Biochemist: The target is a glycoside hydrolase family 19 protein from Acinetobacter.

Target sequence: MIFARGLLITMEQMQKMWPGVTLAKMQPIMDELNANLEAYQLNTRLRQSHFFAQVFGEIGAKFSLREDISNYTANNLIALSSYYKARPEEAKIDAKVSPREQKVKSITNKWYMDKNRPKHLALGNIKDGDGYKFLGRGLKQTTGRYNYSVLTTMYPKIWSDDGKIDFTETPELLEQPKYASRSAIVFWLDKSLYTVADSGATDTVVDKITKVINQYAPNKKERKAYFKKARNIFI

Starting binder: MSFSEQDLADGVAERKDSGMTPLEIAQVVAKLDDDDGSSALERVRLAAEVLPEDGDDELLEEIADADDVDEILEVLRRAEE

Here is the predicted structure of the unmutated complex.
């Protein structure tokens, strides 16, 4: 062991950050990160605090590695989607589709397709089936064909020995702990977010990082609170 | 919450683009179905955060500090006057 033991991410820390999430769900993520703290530029508590605050903002309190819309009602579809607002009878039908995975597929292959979204909310989902295929996955919630393609291009630049993976052909790999972690690390390293994190333990720094991740993030204020929580945890 | 925070934010943005006021949007969001029992307050607070931020940090702070949905709606009503 050549890395500092005091910088390892512990299960106690993870449980404080994500209370109620099982050890089995979090341990493989921790193992991937702890094996690579220096290479992943997670080698200070300040960097770890910023990283996990943003991850919490992406995957929520339940540590969800794939988005799941199976509980959406017809009313929610109509209220939130311009596609379904124009097609309320279709919303009623789609909300009742079973089994649950077929419901998710039916809804997302309509609502999450670029032709059914404003241009500034486009995901690169231009081929039939892309809406379901490229659901948000991993610690960064990589979403849409475009972002899966970018990940595919960037991945071998960091992990040249891990083979040639086309995440646009096997997007479900991002639900596995190794790739769920690496999809966030690609972004963290490529955008040099660790250097932004080094600039301070302040709300302004959190906002800068959030803007790079998603300038339209819905939980900007909450991510500042997540960071303050993380600062008390990752010590 | 039984639905994606990003879907909520995207839906709010679409309604704003269609000309709905922040108050009208908050009222729609307050009435969404939620089988998981997440509070209407949480939904409305998140929806309000995706409204334009230009020069309105004080409004966002009032929303963040509100104790219930009715307080948020009143804040939004006053801001529209």
């Amino acid at each position: 062991m050549i890395f500092a033991r005091g910088l390892l991410i512990t299960m106690e820390q993870m449980q404080k950050m994500w209370p109620g999430v099982t050890l089995a769900k979090m341990q493989p993520i921790m193992d991937e990160l702890n094996a690579n703290l220096e290479a992943y530029q997670l080698n200070t508590r300040l960097r770890q605090s910023h990283f996990f605050a943003q991850v919490f903002g992406e995957i929520g309190a339940k540590f969800s590695l794939r988005e799941d819309i199976s509980n959406y009602t017809a009313n929610n579809l109509i209220a939130l989607s311009s596609y379904y607002k124009a097609r309320p009878e279709e919303a009623k039908i789609d909300a009742k589709v079973s089994p649950r995975e077929q419901k998710v597929k039916s809804i997302t292959n309509k609502w999450y397709m670029d032709k059914n979204r404003p241009k500034h909310l486009a995901l690169g989902n231009i081929k039939d089936g892309d809406g379901y295929k490229f659901l948000g996955r991993g610690l960064k919630q990589t979403t849409g064909r475009y972002n899966y393609s970018v990940l595919t291009t960037m991945y071998p630049k960091i992990w040249s020995d891990d083979g040639k993976i086309d995440f646009t052909e096997t997007p479900e790999l991002l639900e596995q702990p190794k790739y769920a972690s690496r999809s966030a690390i690609v972004f963290w390293l490529d955008k040099s977010l660790y250097t932004v994190a080094d600039s301070g333990a302040t709300d302004t720094v959190v906002d800068k990082i959030t803007k790079v991740i998603n300038q339209y993030a819905p939980n900007k204020k909450e991510r500042k609170a997540y960071f303050k929580k993380a600062r008390n945890i990752f010590i | 919450m039984s639905f994606s925070e990003q879907d909520l934010a995207d839906g709010v943005a679409e309604r704003k683009d269609s000309g709905m006021t922040p108050l009208e949007i908050a009222q729609v969001v307050a009435k969404l179905d939620d089988d998981d029992g997440s509070s209407a307050l949480e939904r409305v607070r998140l929806a309000a955060e995706v409204l334009p931020e230009d020069g309105d940090d004080e409004l966002l702070e009032e929303i963040a500090d509100a104790d219930d949905v009715d307080e948020i709606l009143e804040v939004l009503r006053r801001a529209e006057e």

Structural biologist: Every structure and binding outcome here is computed, not measured.

Biochemist: Would ordering Asp7Glu in binder helix 1 with Ala64Asn in helix 4 give me a better binder?

Structural biologist: No, a far worse one is predicted. Asp7 hydrogen-bonds to the target's Tyr72 and Tyr112 and rests against its Trp111, while Ala64 touches its Lys221. The variant cannot be placed reliably, so contacts cannot tell us which mutation hurts.

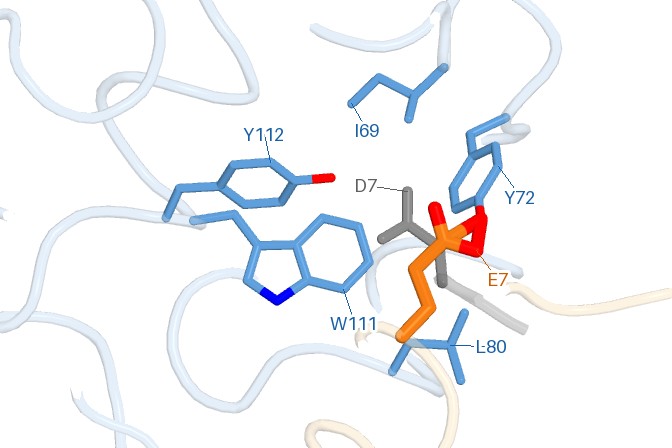
Asp7Glu near target Tyr72, Trp111 and Tyr112, with the old side chain gray, the new orange and target residues blue. In every panel, a dashed line is a polar contact in that particular model; some don't hold up in repeat predictions, and the text doesn't count them.

Biochemist: I'm curious whether Glu5Asn with Gln6Arg, in helix 1, holds the target more firmly than the starting design.

Structural biologist: Yes, more firmly in the model, so both are kept. Position 5 stays against target Pro218 but trades a hydrogen bond to target Asn219 for one to the Gly57 backbone. Position 6 gives up its bond to target Asn214, and the longer arginine lies against target Leu123 and Thr143. Neither mutation can take sole credit.

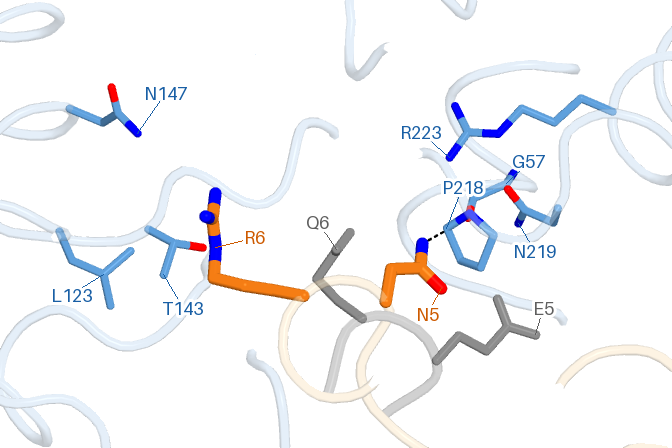
Glu5Asn and Gln6Arg with target Gly57, Leu123, Thr143, Pro218 and Asn219.

Biochemist: Does Ser18Glu in helix 1, with Glu49Ser in helix 3, do anything to binding?

Structural biologist: Yes, it strengthens predicted binding, and both carry forward. Ser18 only grazes target Lys85, whereas glutamate reaches it and forms a salt bridge. Position 49 has no lasting contact either way. The charge pair is a plausible cause, though it isn't isolated.

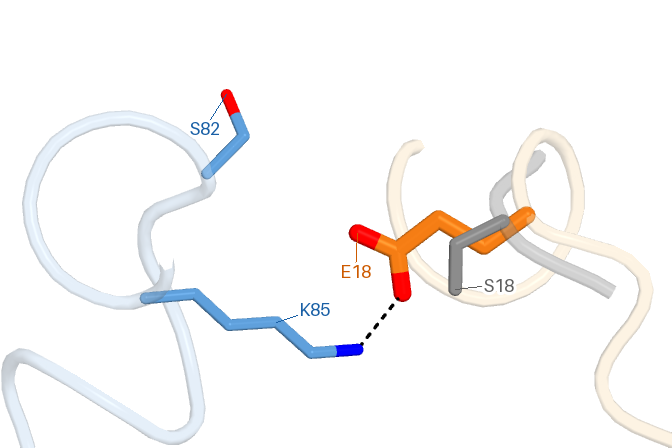
Ser18Glu with target Ser82 and Lys85.

Biochemist: Assuming a variant with Asp7Leu and Ala64Asp were built, would it beat the best design so far?

Structural biologist: Probably not; it is predicted to fall far short. Leucine fits against the target's Ile69 and aromatic rings but cannot hydrogen-bond to the two tyrosines. Asp64 gains a salt bridge to target Lys224, which doesn't rescue the pair.

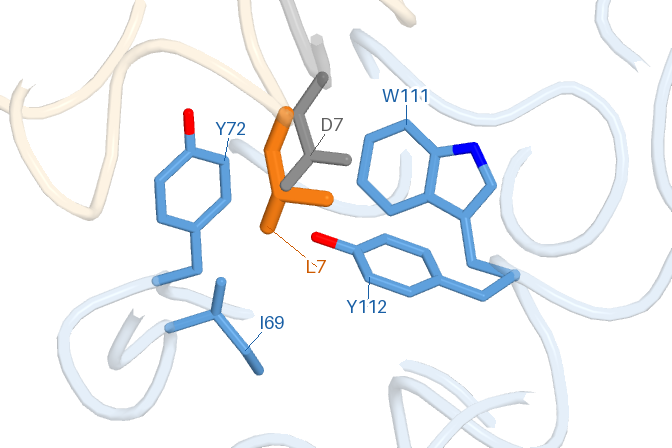
Asp7Leu with target Ile69, Tyr72, Trp111 and Tyr112.

Biochemist: Would ordering Ala13Arg, in helix 1, get me a better binder?

Structural biologist: No, an equivalent one by prediction, so alanine stays. Both side chains touch target Leu121, and arginine's charge finds no partner.

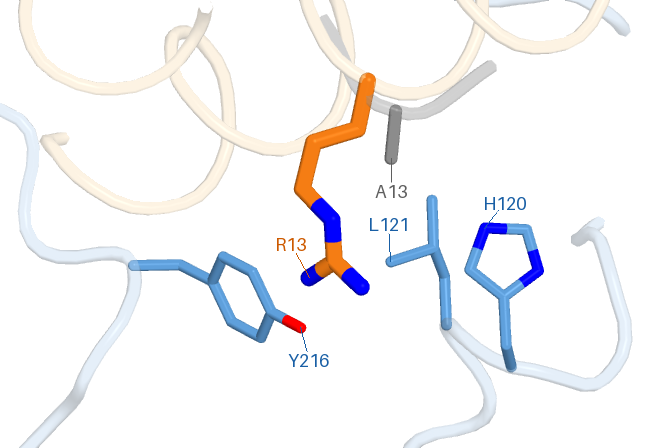
Ala13Arg with target His120, Leu121 and Tyr216.

Biochemist: I'd like your view on whether Asp7Leu, with Asp35Thr in a binder loop, leaves the target more firmly bound.

Structural biologist: No, less firmly, as modelled. Leu7 again forfeits both tyrosine hydrogen bonds, and binder Phe3 loses contact with target Tyr72, Asn76 and Leu80. Position 35 still bonds to target Asn71, now through its backbone.

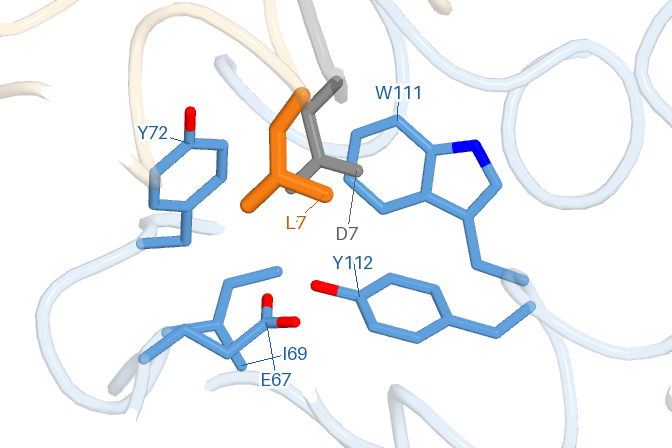
Asp7Leu with target Glu67, Tyr72, Trp111 and Tyr112.

Biochemist: Does Asp35Thr alone do anything at all?

Structural biologist: Not really; it is computed to be neutral and isn't kept. A hydrogen bond to target Asn71 becomes simple packing. That points to Leu7 as the previous variant's liability.

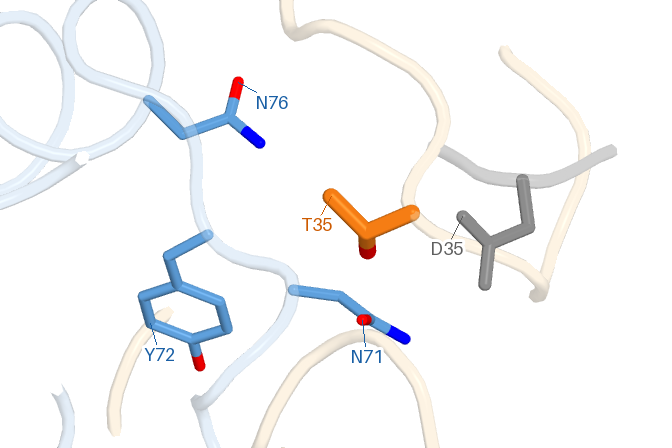
Asp35Thr with target Asn71, Tyr72 and Asn76.

Biochemist: If Asp7Asn with Glu18Leu were built, would it beat the best design so far?

Structural biologist: Probably not; it is expected to fall short. Asn7 preserves both tyrosine hydrogen bonds and removes a negative charge near target Glu67, but binder Ser4 loses its backbone bond to target Tyr72. Leu18 touches target Lys85 without the salt bridge. Either mutation could be responsible.

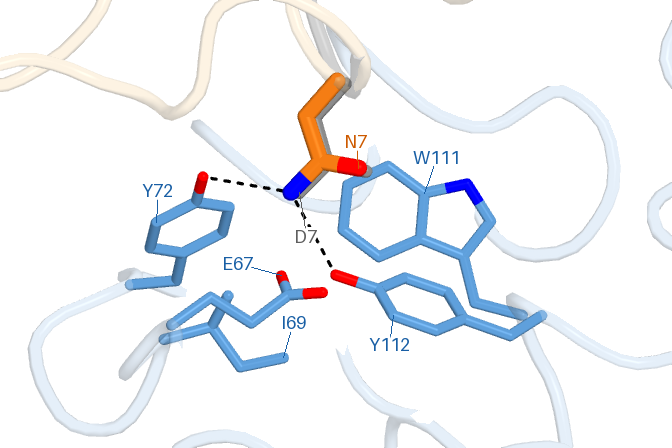
Asp7Asn with target Glu67, Tyr72, Trp111 and Tyr112.

Biochemist: Would ordering Ser2Ile, in the binder's N-terminal loop, improve on what I have?

Structural biologist: Yes, a better binder is predicted, and it becomes the best design so far. Serine only brushes target Tyr72, while isoleucine settles against both that ring and neighboring Asn71. The larger nonpolar side chain probably buries more surface, outweighing binder Asn5's lost bond to target Gly57.

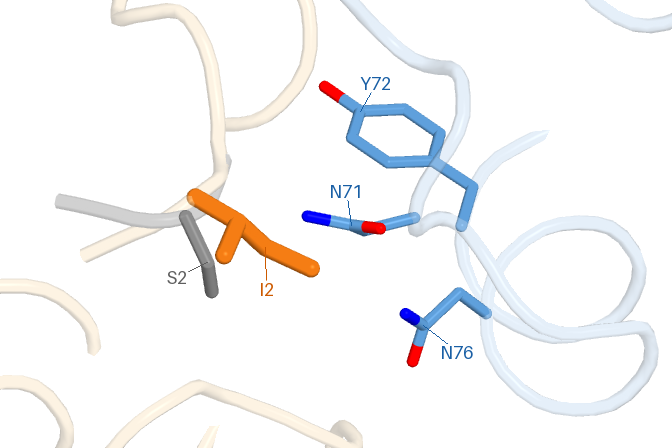
Ser2Ile with target Asn71, Tyr72 and Asn76.

Biochemist: I wonder whether Pro22Tyr, in helix 2, with Asp35Thr grips the target more firmly.

Structural biologist: No, far less firmly in the prediction. Position 22 makes no stable target contact as either residue. Thr35 picks up target Asn71, while binder Ile2 loses both Asn71 and Tyr72. Replacing proline might also alter the binder's fold, which contacts cannot show.

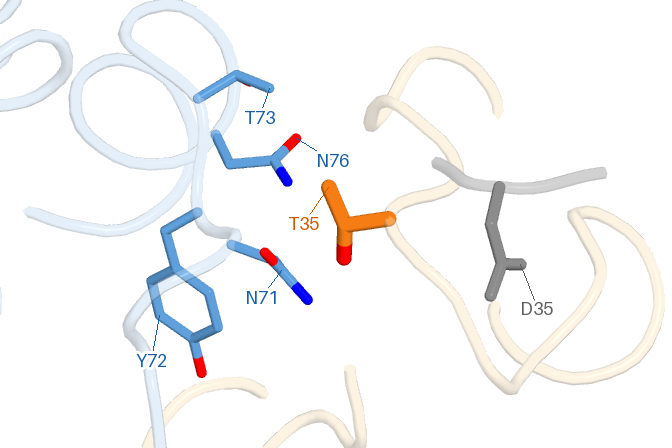
Asp35Thr near target Asn71 and Tyr72, with the old binder overlaid on the new pose.

Biochemist: Does Asp35Thr with another loop mutation, Asp54Pro, affect binding?

Structural biologist: Yes, it weakens modelled binding. Position 54 doesn't engage the target before or after. Again Thr35 meets target Asn71 and Ile2 loses its contacts, so threonine, harmless alongside Ser2, may compete with Ile2 for this patch.

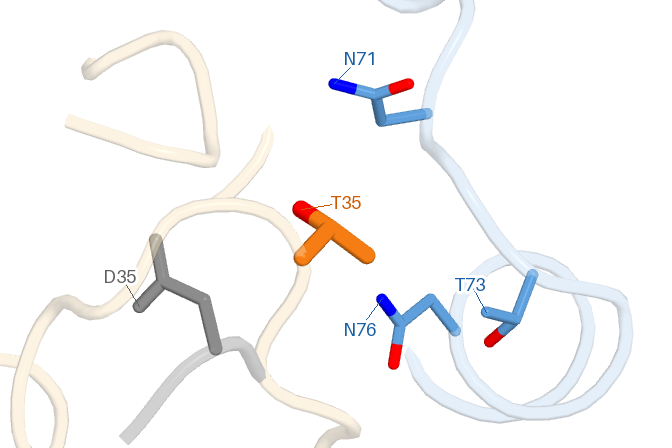
Asp35Thr near target Asn71, Thr73 and Asn76, with the old binder overlaid on the new pose.

Biochemist: Assuming Glu18Gln with Ala64Gln were made, would it beat the best design so far?

Structural biologist: Probably not; they're predicted to be even, so neither mutation stays. Gln18 replaces the salt bridge to target Lys85 with a hydrogen bond, and Gln64 engages target Lys221 more closely than alanine does. A neutral polar partner may satisfy Lys85, unless Gln64 masks a loss.

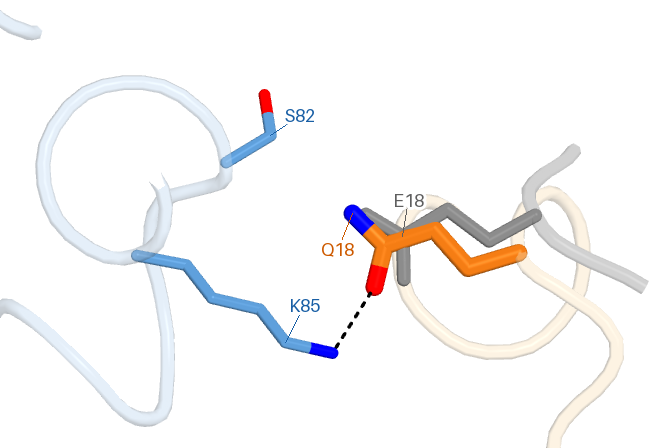
Glu18Gln with target Ser82 and Lys85.

Biochemist: Would ordering Asp54Pro with Leu60Gln, in helix 4, give me a better binder?

Structural biologist: No, an equivalent one in the model, and neither is adopted. Old and new residues alike lack steady contact with the target, which probably explains the indifference.

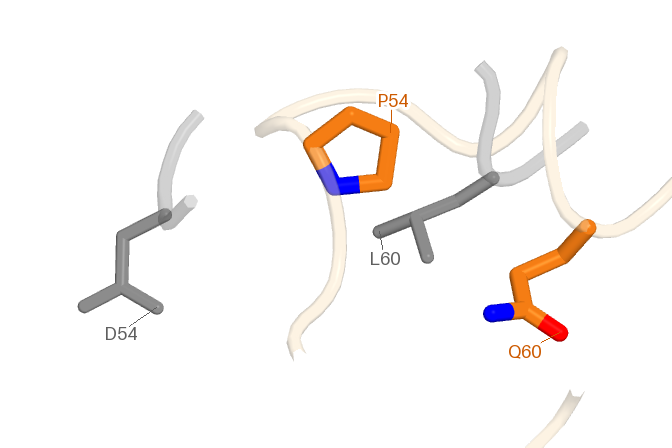
Leu60Gln and Asp54Pro, with no target residue near enough to draw.

Biochemist: I'm curious whether Asp7Leu by itself leaves the target bound more firmly.

Structural biologist: No, far less firmly, by prediction. The bonds to target Tyr72 and Tyr112 vanish, and binder Ile2 and Phe3 lose packing too. This isolates leucine as harmful. Although the site is aromatic, its tyrosine hydroxyls seem to need a precisely placed polar partner.

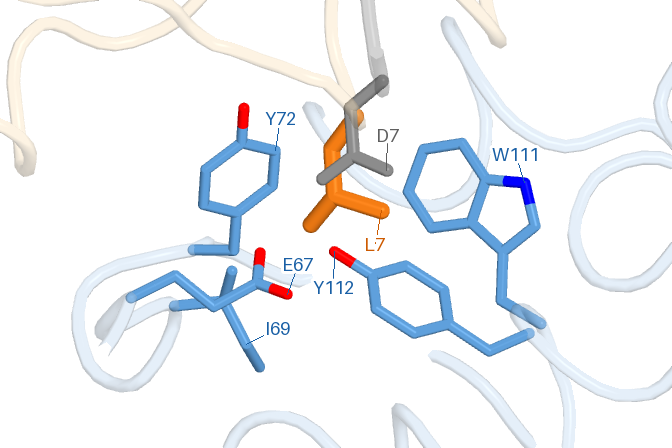
Asp7Leu with target Glu67, Ile69, Tyr72, Trp111 and Tyr112.

Biochemist: Does Asp54Pro alone do anything to binding?

Structural biologist: Not really; it is predicted to be neutral and is left out. Neither residue holds on to the target. This suggests Thr35 is the trouble when the two are paired.

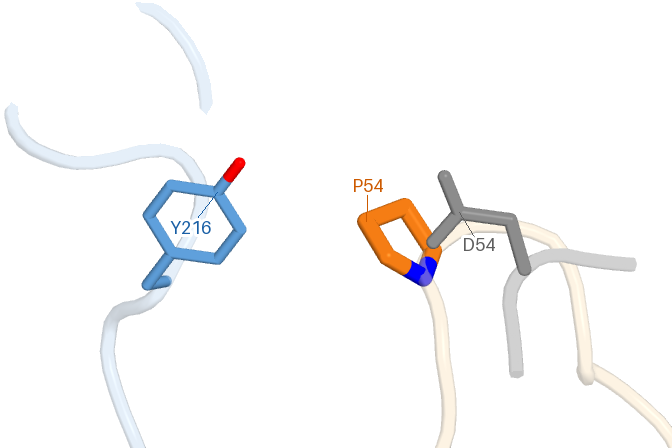
Asp54Pro and target Tyr216, with the old binder overlaid on the new pose.

Biochemist: If Glu14Ile in helix 1 and Asp33Glu in a loop were built together, would they beat the best design so far?

Structural biologist: Probably not; the model has them falling short. Glu14 hydrogen-bonds to the side chain and backbone of target Ser82 and lies against target Pro118 and Leu121. Isoleucine merely touches target Ser81 and Ser82. Glu33 keeps the bonds to target Thr73 and Asn76 and adds one to Asn75, so I suspect position 14, without proof.

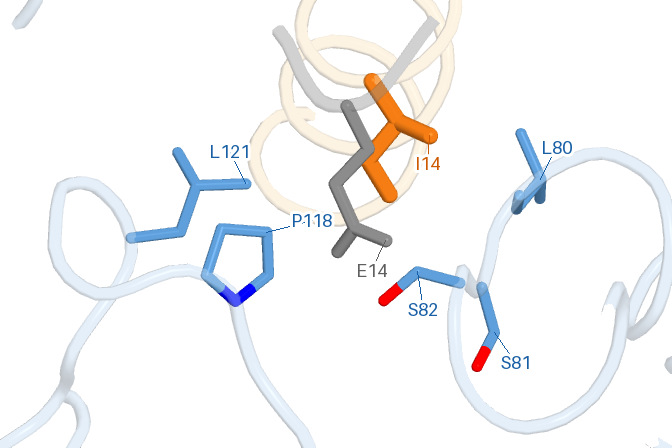
Glu14Ile with target Ser81, Ser82, Pro118 and Leu121.

Biochemist: Which design is best overall?

Structural biologist: The one carrying Ser2Ile, Glu5Asn, Gln6Arg, Ser18Glu and Glu49Ser. It is predicted to bind far better than the start, with a confidently modelled interface.

Final binder: MIFSNRDLADGVAERKDEGMTPLEIAQVVAKLDDDDGSSALERVRLAASVLPEDGDDELLEEIADADDVDEILEVLRRAEE

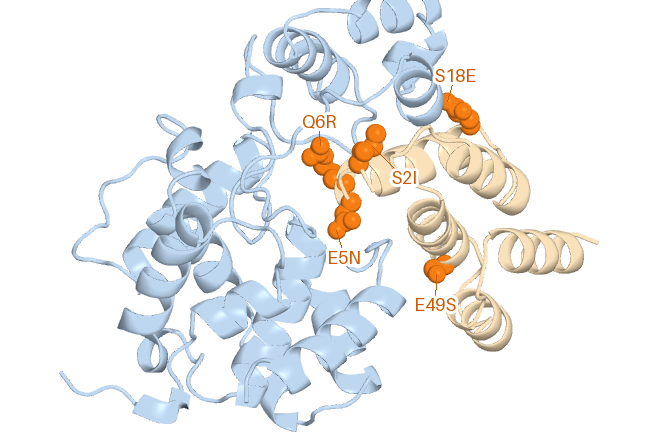
The final complex, with the target pale blue, the binder pale orange and side chains that differ from the start as orange spheres.

Biochemist: So what does this target want from a binder?

Structural biologist: The predictions favor an interface built around helix 1 and the loop before it. They favor aspartate at 7 for the target's Tyr72 and Tyr112, and nonpolar bulk at 2, beside Phe3, against its Asn71 and Tyr72. Asn5 and Arg6 help as a pair, with the arginine salt-bridging target Glu67 in the final model. Position 14 appears to want a hydrogen-bonding partner for target Ser82, and position 18 a long polar one, glutamate or perhaps glutamine, for target Lys85.

They argue against leucine at 7 and, less certainly, glutamate or asparagine there, which appear only in paired mutations. They also disfavor Thr35 once Ile2 is present, and possibly Tyr22. The substitutions at 13, 54 and 60 offer no predicted gain.